Biochemist: An isoleucine on one of the target's strands sits amid a cluster of binder side chains. What are the two proteins?

Structural biologist: The target is an AbrB family protein from Bacillaceae with a looped-hinge helix DNA binding domain, and our sequence may be just one domain of it. The binder is an 87-residue minibinder. All structures and changes in binding discussed here are computer predictions, with nothing measured at the bench.

Biochemist: The target sequence is MEQYKCKELNKSGIVILPKKWRDRFALKPGNLVDLEYDNSAIVIKKHMHETKNNSRVINEEGSVLLPMELRNLMGLTPQDEFCLYIDEDNERFIVKAN

The starting binder is GYDPKKLVNISIMHEGANLFKIEAKSMKEVVKLLKERGITIDDLKKLIDKYPGSHPILFVKDLETGDYEIAEEYTKEEFIEALKEAQ

Predicted complex (target, then binder):
Amino acid sequence: MEQYKCKELNKSGIVILPKKWRDRFALKPGNLVDLEYDNSAIVIKKHMHETKNNSRVINEEGSVLLPMELRNLMGLTPQDEFCLYIDEDNERFIVKAN
Amino acid sequence: GYDPKKLVNISIMHEGANLFKIEAKSMKEVVKLLKERGITIDDLKKLIDKYPGSHPILFVKDLETGDYEIAEEYTKEEFIEALKEAQ
Repeated sequence: MEQYKCKELNKSGIVILPKKWRDRFALKPGNLVDLEYDNSAIVIKKHMHETKNNSRVINEEGSVLLPMELRNLMGLTPQDEFCLYIDEDNERFIVKAN
Repeated sequence: GYDPKKLVNISIMHEGANLFKIEAKSMKEVVKLLKERGITIDDLKKLIDKYPGSHPILFVKDLETGDYEIAEEYTKEEFIEALKEAQ
């Protein structure tokens, strides 16, 4: 698992997924991703065909909304720092508060 | 300013989704495209007002990587001023 970048959370609550890794994981704008809170992190991965509360669309610029529920569990608010990690072996992105 | 390796992208975003999106080489070109498409600044004001909590975002796209970054998150008033200054 590799740290990609750390940033302050924007007012929109979105995370922009790097194109290199989105392409490698076959995640395109218009696709759904599943987001879940696991071990003090938000996990972002390809949508599975199941009913889930936290599925979001990848926008044209590669951004995904971090659901307010998950941000609240993590204690992450705008201007707080988070780091994005690439879990290449499991084809997923990980967001951790810094 | 024009940067041949970069594009500007204006989005009006509401609850994590793009209500409106336009991409060009510069803010001046954004305004030119809006005029060509018959979209007024007032049309954009009305769109923002229709969706409480929506706001304009300026993204910059790096043409070499295809990656976007947020350059600015505007209030409605800041956005309108930025468009007027680019005219």

Each variant mutates the parent, the best binder so far. What about p.Gly16Asp, p.Tyr68Phe and p.Glu73Lys?

Structural biologist: The backbone of binder loop residue Gly16 hydrogen-bonds to target Asn59. On the binder's fourth strand, Tyr68 rests against target Glu61, while Glu73 lies against the target's Asn10 and Lys11 and hydrogen-bonds to its Lys11 backbone and Ser12. The variant underperforms badly in silico, with no reliable binding mode. Lysine cannot accept Glu73's hydrogen bonds, though any of these mutations could be responsible.

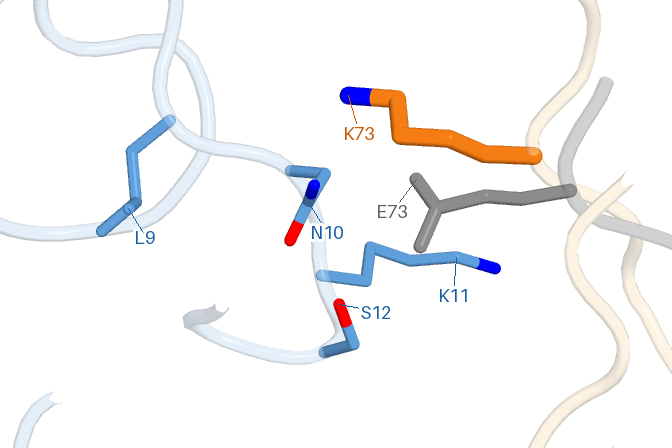
Binder p.Glu73Lys near target Asn10, Lys11 and Ser12, with the old side chain gray, the new one orange and target residues blue. Throughout, dashed lines are the polar contacts of just the one model drawn; the text follows the consensus of the predictions, so the two can differ.

Biochemist: What do p.Met13Gln and p.Ala17Arg do?

Structural biologist: Met13, on the binder's first strand, touches that isoleucine, target Ile14; Ala17, on the second, grazes target Asn59. The pair is predicted to be helpful and becomes the parent. Gln13 hydrogen-bonds to target Glu61 and Ser63, and Arg17 lies against target Val57. Binder Asn18 gains a backbone hydrogen bond to target Asn59, while binder Lys21 loses its salt bridge to target Glu61. The added contacts plausibly outweigh the losses, but neither mutation can take sole credit.

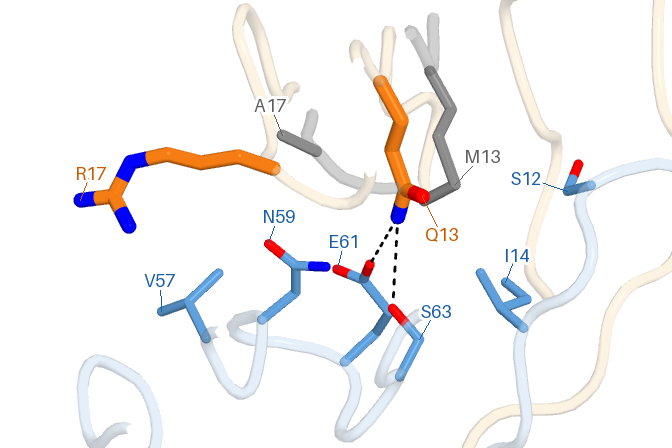
Binder p.Met13Gln and p.Ala17Arg with target Ile14, Val57, Asn59, Glu61 and Ser63.

Biochemist: And p.Gly16Ser, p.Arg17Ile and p.Asn18Ser together?

Structural biologist: Binder Gly16 and Asn18 bond to target Asn59 through the backbone, Asn18 also bonds to target Glu61, and Arg17 covers target Val57. This variant falls far below the parent in silico. Ser16 keeps its bond and meets target Leu65, but Ile17 and Ser18 only skim target Asn59, and binder Gln13 loses target Ser63. The shorter side chains at 17 and 18 may lack the reach.

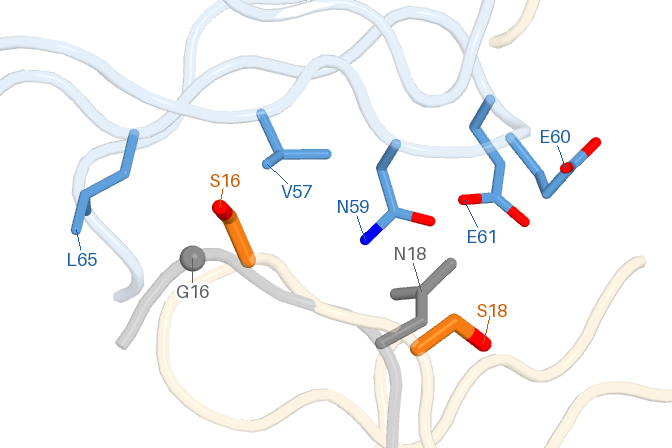
Binder p.Gly16Ser and p.Asn18Ser with target Val57, Asn59, Glu61 and Leu65.

Biochemist: Suppose we combine p.Gly16Thr with p.Ile57His.

Structural biologist: Gly16 supplies its backbone bond, and Ile57, on the binder's third strand, brushes target Ser12 and Ile14. The combination is predicted to be very harmful. His57 bonds to target Ser12, but binder residues 16 and 18 lose their backbone bonds to target Asn59, and Arg17 leaves target Val57. Glycine allows tight turns, so a branched threonine may distort this loop.

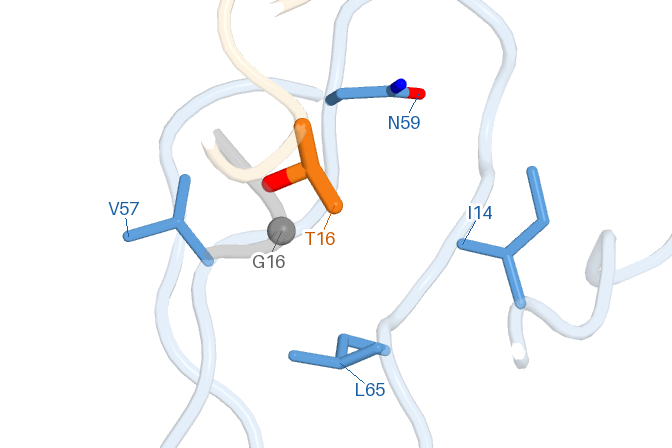
Binder p.Gly16Thr with target Ile14, Val57, Asn59 and Leu65.

Biochemist: How does p.Phe59Leu fare with p.Glu73Arg?

Structural biologist: Phe59, on the binder's third strand, covers target Ile14, Ile16 and Glu61; Glu73 holds the target's Asn10 to Ser12 loop. The variant underperforms severely in silico and has no convincing placement. Shrinking the hydrophobic side chain and putting a positive charge near target Lys11 could both contribute.

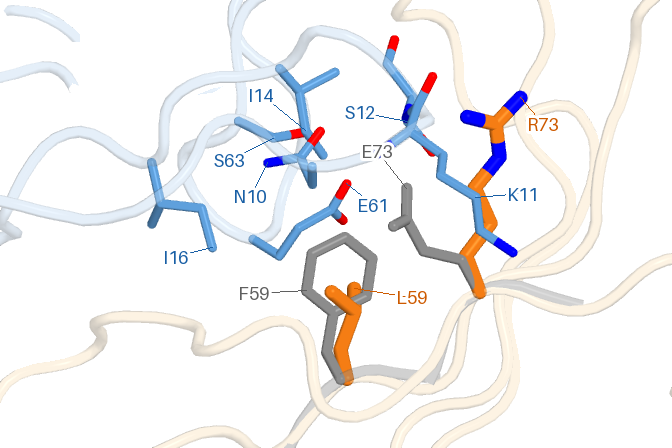
Binder p.Glu73Arg and p.Phe59Leu, laid onto the parent's pose, with target Lys11, Ser12, Ile14 and Ile16.

Biochemist: What if p.Phe59Leu comes with p.Ile57Val instead?

Structural biologist: Binder Ile57 lies at the fringe of target Ser12 and Ile14, and Phe59 spans both target isoleucines. The predicted harm is again large. Val57 makes no lasting contact, Leu59 retains only target Glu61, and binder Gln13 and Asn18 lose bonds too. The smaller pair probably leaves the isoleucines poorly covered.

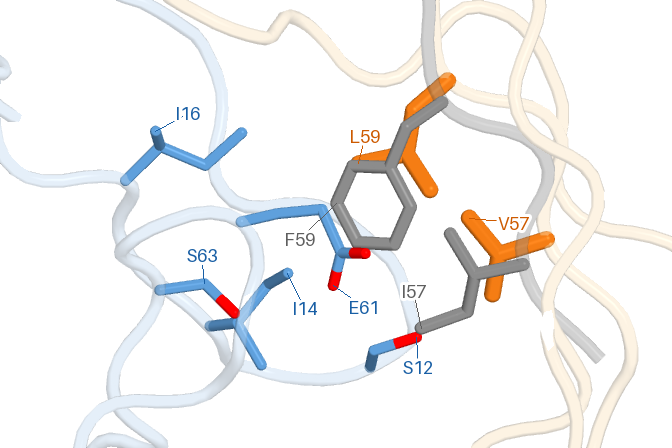
Binder p.Phe59Leu and p.Ile57Val with target Ser12, Ile14, Ile16 and Glu61.

Biochemist: Take p.Asn18His and p.Asp67Glu.

Structural biologist: Binder Asn18 engages target Asn59 and Glu61, and Asp67, on the fourth strand, hydrogen-bonds to the backbone of target Lys19. The variant underperforms by a wide margin in silico. Glu67 keeps that bond and adds contact with target Pro18 and Lys19, but His18 hardly reaches target Asn59, and binder Gln13 loses target Ser63. A poorly fitting histidine ring is one possible cause.

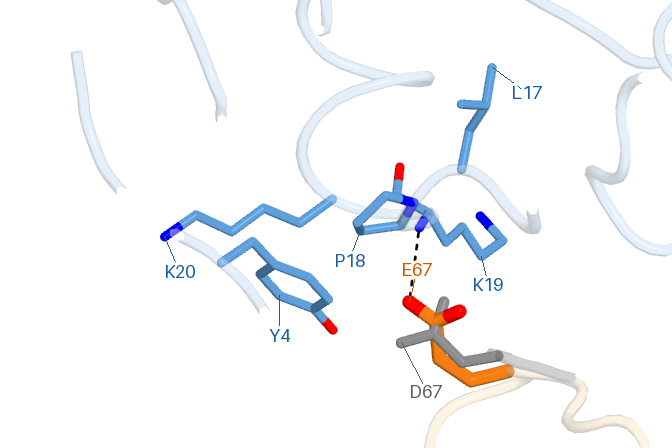
Binder p.Asp67Glu with target Tyr4, Pro18 and Lys19.

Biochemist: What happens with p.Tyr68Phe and p.Glu73Pro?

Structural biologist: Binder Tyr68 leans on target Glu61, and Glu73 bonds to target Lys11 and Ser12. The pair is predicted to be strongly harmful, and no dependable complex emerges. Proline lacks the carboxylate and may disturb the strand as well.

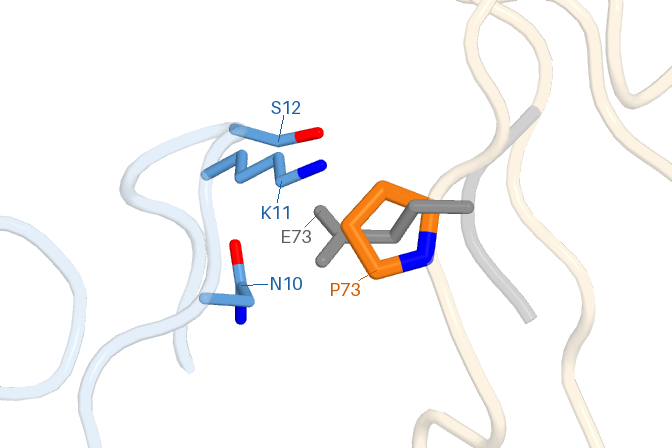
Binder p.Glu73Pro with target Asn10, Lys11 and Ser12.

Biochemist: And p.Phe59Tyr, p.Tyr68Phe and p.Glu73Ala?

Structural biologist: The binder's two rings share target Glu61, Phe59 also covers the isoleucines, and Glu73 holds the Ser12 loop of the target. In silico, this variant greatly underperforms. Tyr59 bonds to target Ser63 but leaves Ile14, while binder Gln13 loses that same serine, suggesting competition. Phe68 keeps its contact, whereas Ala73 merely touches target Asn10. The missing hydrogen bonds at 73 are a likely cost.

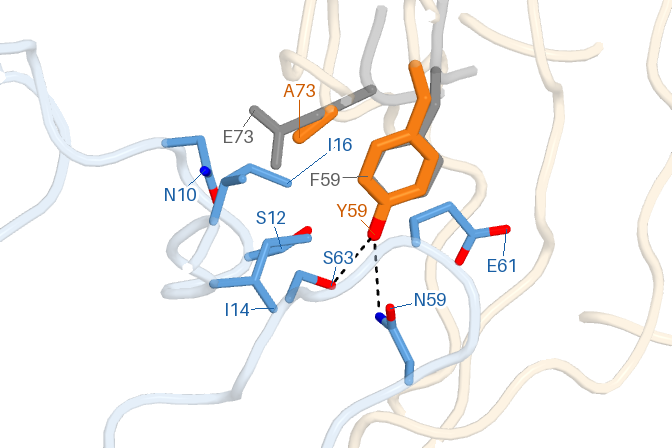
Binder p.Phe59Tyr and p.Glu73Ala with target Asn10, Ser12, Ile14, Ile16 and Ser63.

Biochemist: What about p.Gln13Met, p.Glu15Pro and p.Glu73Leu?

Structural biologist: Binder Gln13 bonds to target Glu61 and Ser63, loop residue Glu15 grazes target Leu65, and Glu73 bonds to target Lys11 and Ser12. The set is predicted to be very harmful, leaving the binding mode uncertain. Methionine was already present in the starting interface, so I suspect the rigid proline or the nonpolar leucine more.

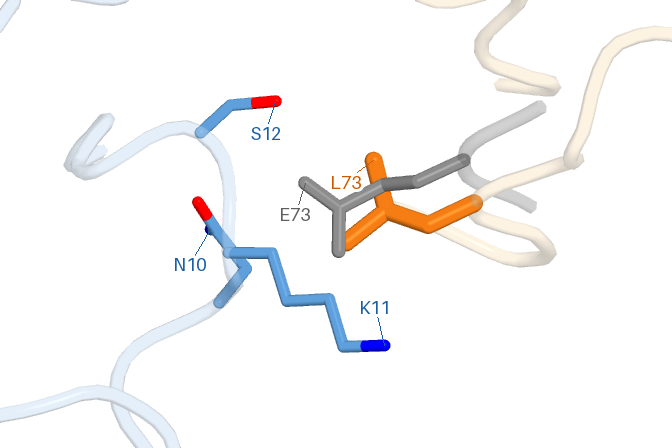
Binder p.Glu73Leu with target Asn10, Lys11 and Ser12.

Biochemist: Consider p.Gln13Asn, p.Ile70Arg and p.Glu73Tyr.

Structural biologist: Alongside the hydrogen bonds from binder Gln13 and Glu73, this alters fourth-strand Ile70, which sits against target Asn10 and Ile14. The variant underperforms heavily in silico, without a trustworthy pose. Tyrosine probably cannot replace the carboxylate, and arginine may be awkward beside the target's isoleucine.

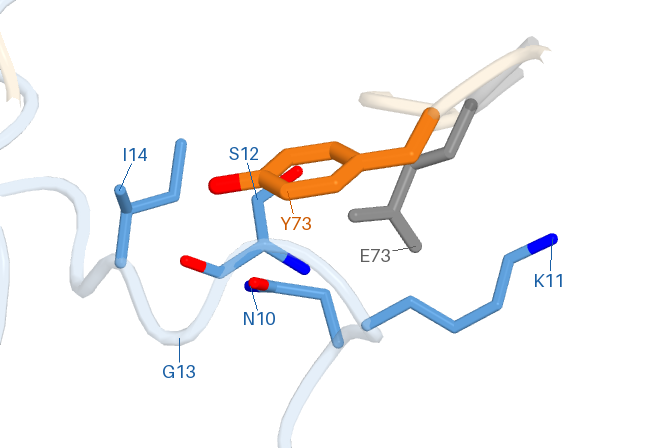
Binder p.Glu73Tyr, laid onto the parent's pose, with target Asn10, Lys11, Ser12 and Ile14.

Biochemist: How about p.Gln13Leu, p.Glu69Phe and p.Ile70Ser?

Structural biologist: Binder Gln13 bonds to target Glu61 and Ser63, Glu69 only brushes target Lys5 and Ile16 in this parent, and Ile70 meets target Asn10 and Ile14. The set is predicted to be harmless but no better, so the parent stays. Phe69 and Ser70 make only glancing contacts, and binder Asn18 shifts from target Asn59 to Glu60. Leu13 settles on target Ile14, perhaps making up for the lost Ile70.

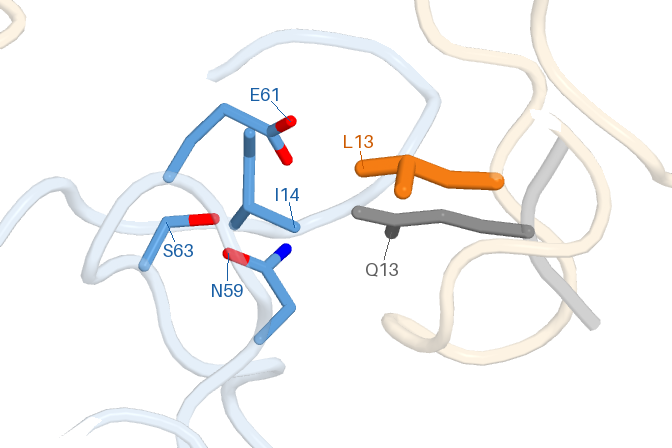
Binder p.Gln13Leu with target Ile14, Glu61 and Ser63.

Biochemist: What do you see for p.Asp3Asn, p.Lys21Phe and p.His55Phe?

Structural biologist: Binder loop residue Asp3 has no regular partner, second-strand Lys21 lies against target Glu60, and third-strand His55 touches and hydrogen-bonds to target Ser12. This variant outperforms the parent in silico and replaces it. Asn3 stays clear of the target, Phe21 rests on target Glu60, and Phe55 gives up the hydrogen bond but covers target Lys11 and Ser12. Binder Tyr68 also gains target Ile16. Aromatic rings can lie along the carbon stems of charged residues, which may explain the gain, although no mutation is isolated.

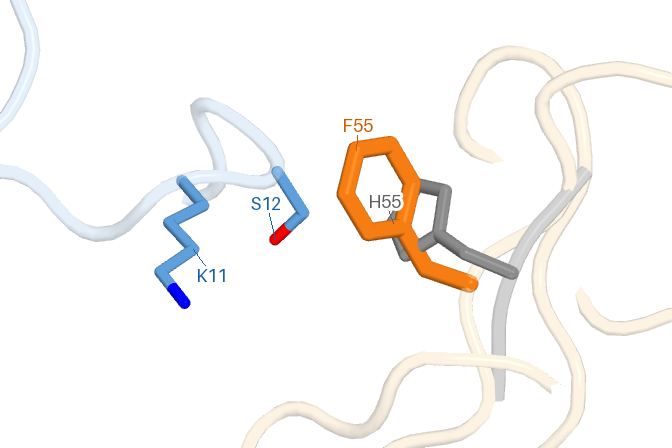
Binder p.His55Phe with target Lys11 and Ser12.

Biochemist: From that parent, what do p.Ser11Thr and p.Asn18Asp do?

Structural biologist: First-strand binder Ser11 has no stable contact; Asn18 holds target Asn59 and now bonds to both Glu60 and Glu61 of the target. The pair is predicted to be harmless, and the parent is retained. Thr11 remains unengaged. Asp18 loses the glutamate bonds and puts like charge near target Glu61, yet keeps its hold on Asn59, presumably because its shape matches asparagine's.

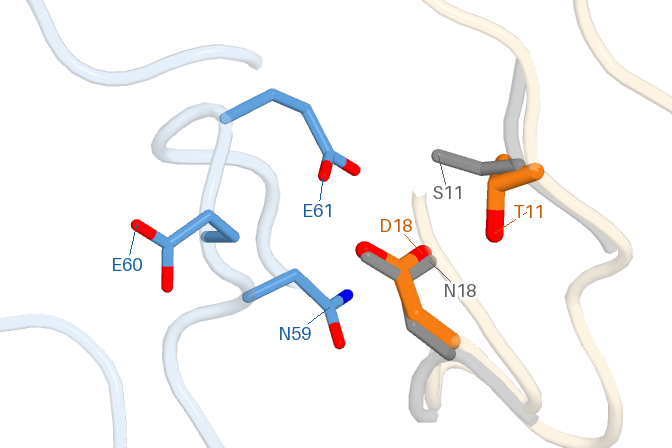
Binder p.Asn18Asp and p.Ser11Thr with target Asn59, Glu60 and Glu61.

Biochemist: And p.Asp67Thr with p.Glu69Gln?

Structural biologist: In this parent, binder Asp67 bonds to target Tyr4 and the Lys19 backbone, and Glu69 forms a salt bridge with target Lys5. The variant underperforms sharply in silico, with no credible complex. Removing both negative charges beside the target's lysines is a plausible reason.

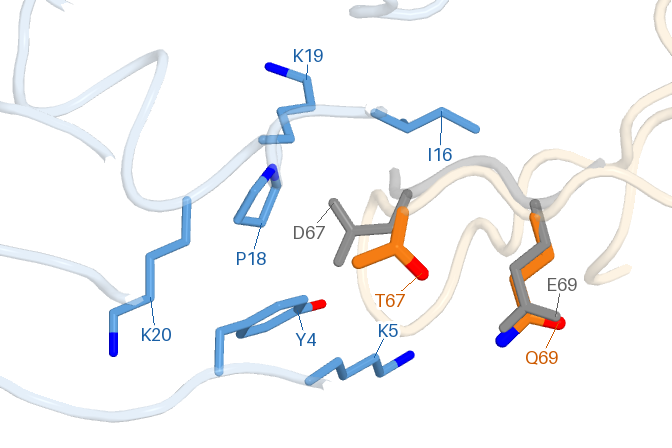
Binder p.Asp67Thr and p.Glu69Gln, laid onto the parent's pose, with target Tyr4, Lys5 and Lys19.

Biochemist: What of p.Asn9Ala, p.Asn18Asp and p.Ser26Asn?

Structural biologist: Binder Asn9, on the first strand, and Ser26, in a loop, make no consistent contact; Asn18 engages target Asn59, Glu60 and Glu61. The variant roughly matches the parent in silico and is not carried forward. Ala9 and Asn26 remain uninvolved, and binder Tyr68 loses target Ile16. Asp18 again keeps target Asn59 despite the nearby acid, suggesting that the glutamate bonds are dispensable.

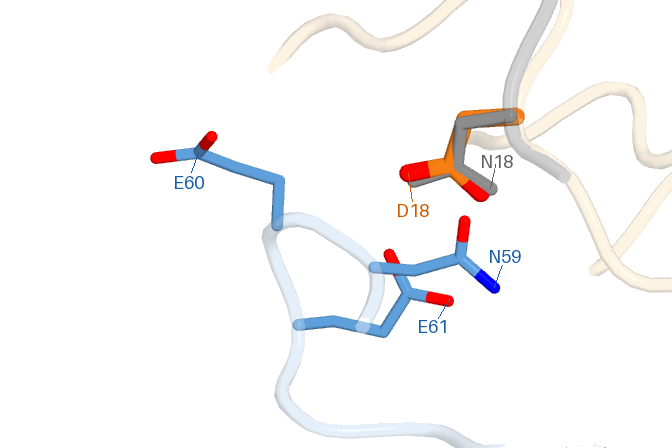
Binder p.Asn18Asp with target Asn59, Glu60 and Glu61.

Biochemist: How do p.Gly16Gln and p.Asp67Val compare?

Structural biologist: Binder Gly16 bonds to target Asn59, and Asp67 to target Tyr4 and Lys19. Substantial harm is predicted, and the binder's position is unresolved. Glutamine may strain the loop, while valine's side chain cannot hydrogen-bond; either could suffice.

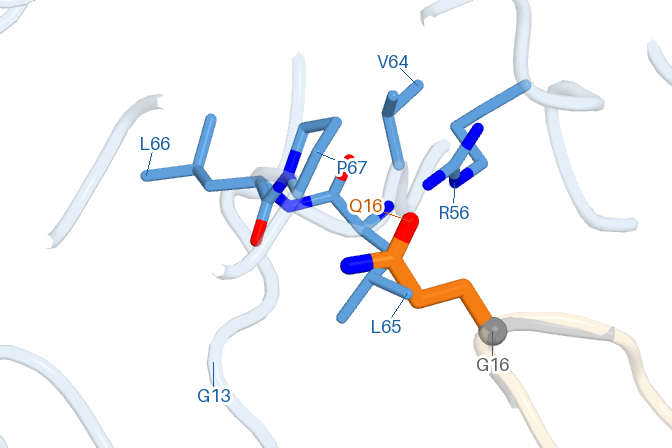
Binder p.Gly16Gln, laid onto the parent's pose, with target Arg56, Val64 and Leu65.

Biochemist: Take p.Ser11Tyr, p.Phe21Arg and p.Asp67Lys.

Structural biologist: Binder Ser11 has no fixed partner, Phe21 rests on target Glu60, and Asp67 bonds to target Tyr4 and Lys19. The set underperforms markedly in silico and yields no reliable pose. Lys67 would bring positive charge to a lysine-rich patch, though the other mutations may add to the damage.

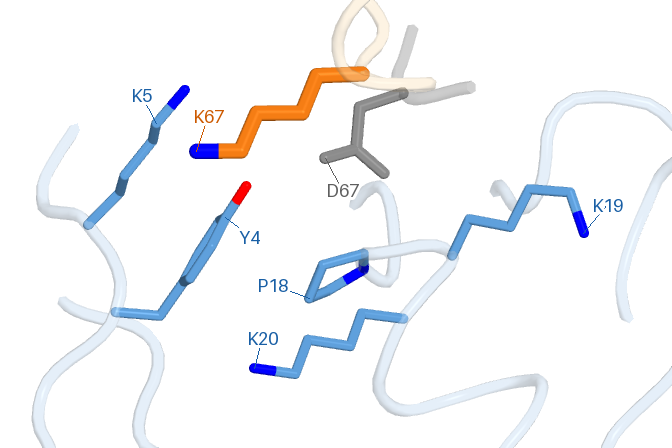
Binder p.Asp67Lys, laid onto the parent's pose, with target Tyr4, Lys5, Lys19 and Lys20.

Biochemist: What about p.Phe55Gln, p.Phe59Asp and p.Tyr68Glu?

Structural biologist: Binder Phe55 covers target Lys11 and Ser12, while Phe59 and Tyr68 both meet target Ile16 and Glu61, with Phe59 also on Ile14. The variant is predicted to be very harmful, with no well-defined complex. It trades aromatic surface for polar groups and would place acids beside target Glu61, both probably costly.

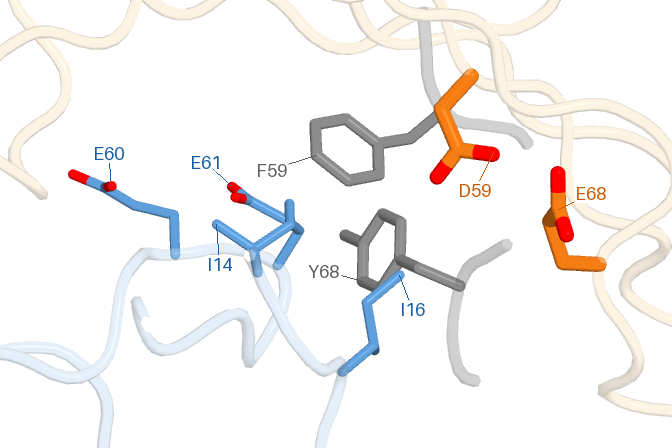
Binder p.Tyr68Glu and p.Phe59Asp, laid onto the parent's pose, with target Ile14, Ile16, Glu60 and Glu61.

Biochemist: Which design is best overall?

Structural biologist: The one carrying p.Asp3Asn, p.Met13Gln, p.Ala17Arg, p.Lys21Phe and p.His55Phe. It outperforms the starting binder in silico, and its interface is predicted with confidence. Its sequence is GYNPKKLVNISIQHEGRNLFFIEAKSMKEVVKLLKERGITIDDLKKLIDKYPGSFPILFVKDLETGDYEIAEEYTKEEFIEALKEAQ

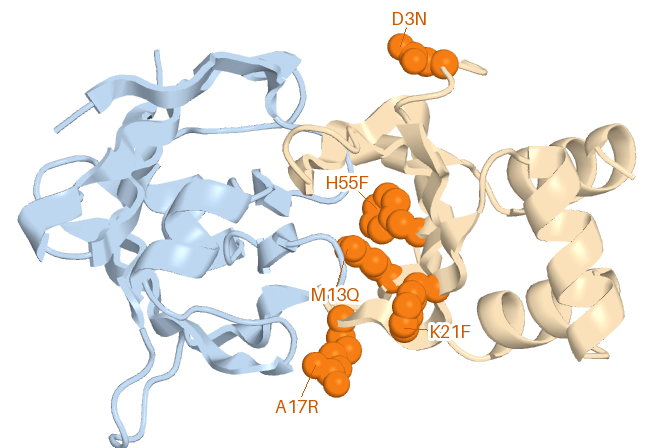
The final complex, with the target pale blue, the binder pale orange and side chains that differ from the start as orange spheres.

Biochemist: So what does this target want from a binder?

Structural biologist: The predictions favor a hydrophobic center ringed by hydrogen bonds, with the caveat that mutations always come in groups. At the center, they favor binder Phe59 over target Ile14 and Ile16, supported by Tyr68. Around it, they favor acids: Glu73 at the target's Asn10 to Ser12 loop, and Asp67 at its Tyr4 and Lys19 backbone. Near target Asn59, they favor glycine at binder position 16 and asparagine or aspartate at 18.

The gains come with binder Gln13 facing target Glu61 and Ser63 together with Arg17 on target Val57, and with phenylalanines at binder positions 21 and 55 over target Glu60, Lys11 and Ser12. Binder positions 13, 69 and 70 appear to have some freedom when changed together, as do the noncontacting 3, 9, 11 and 26. The predictions argue against adding a side chain at 16, shrinking the ring at 59 or making it polar, and removing or reversing the charge at 67 or 73.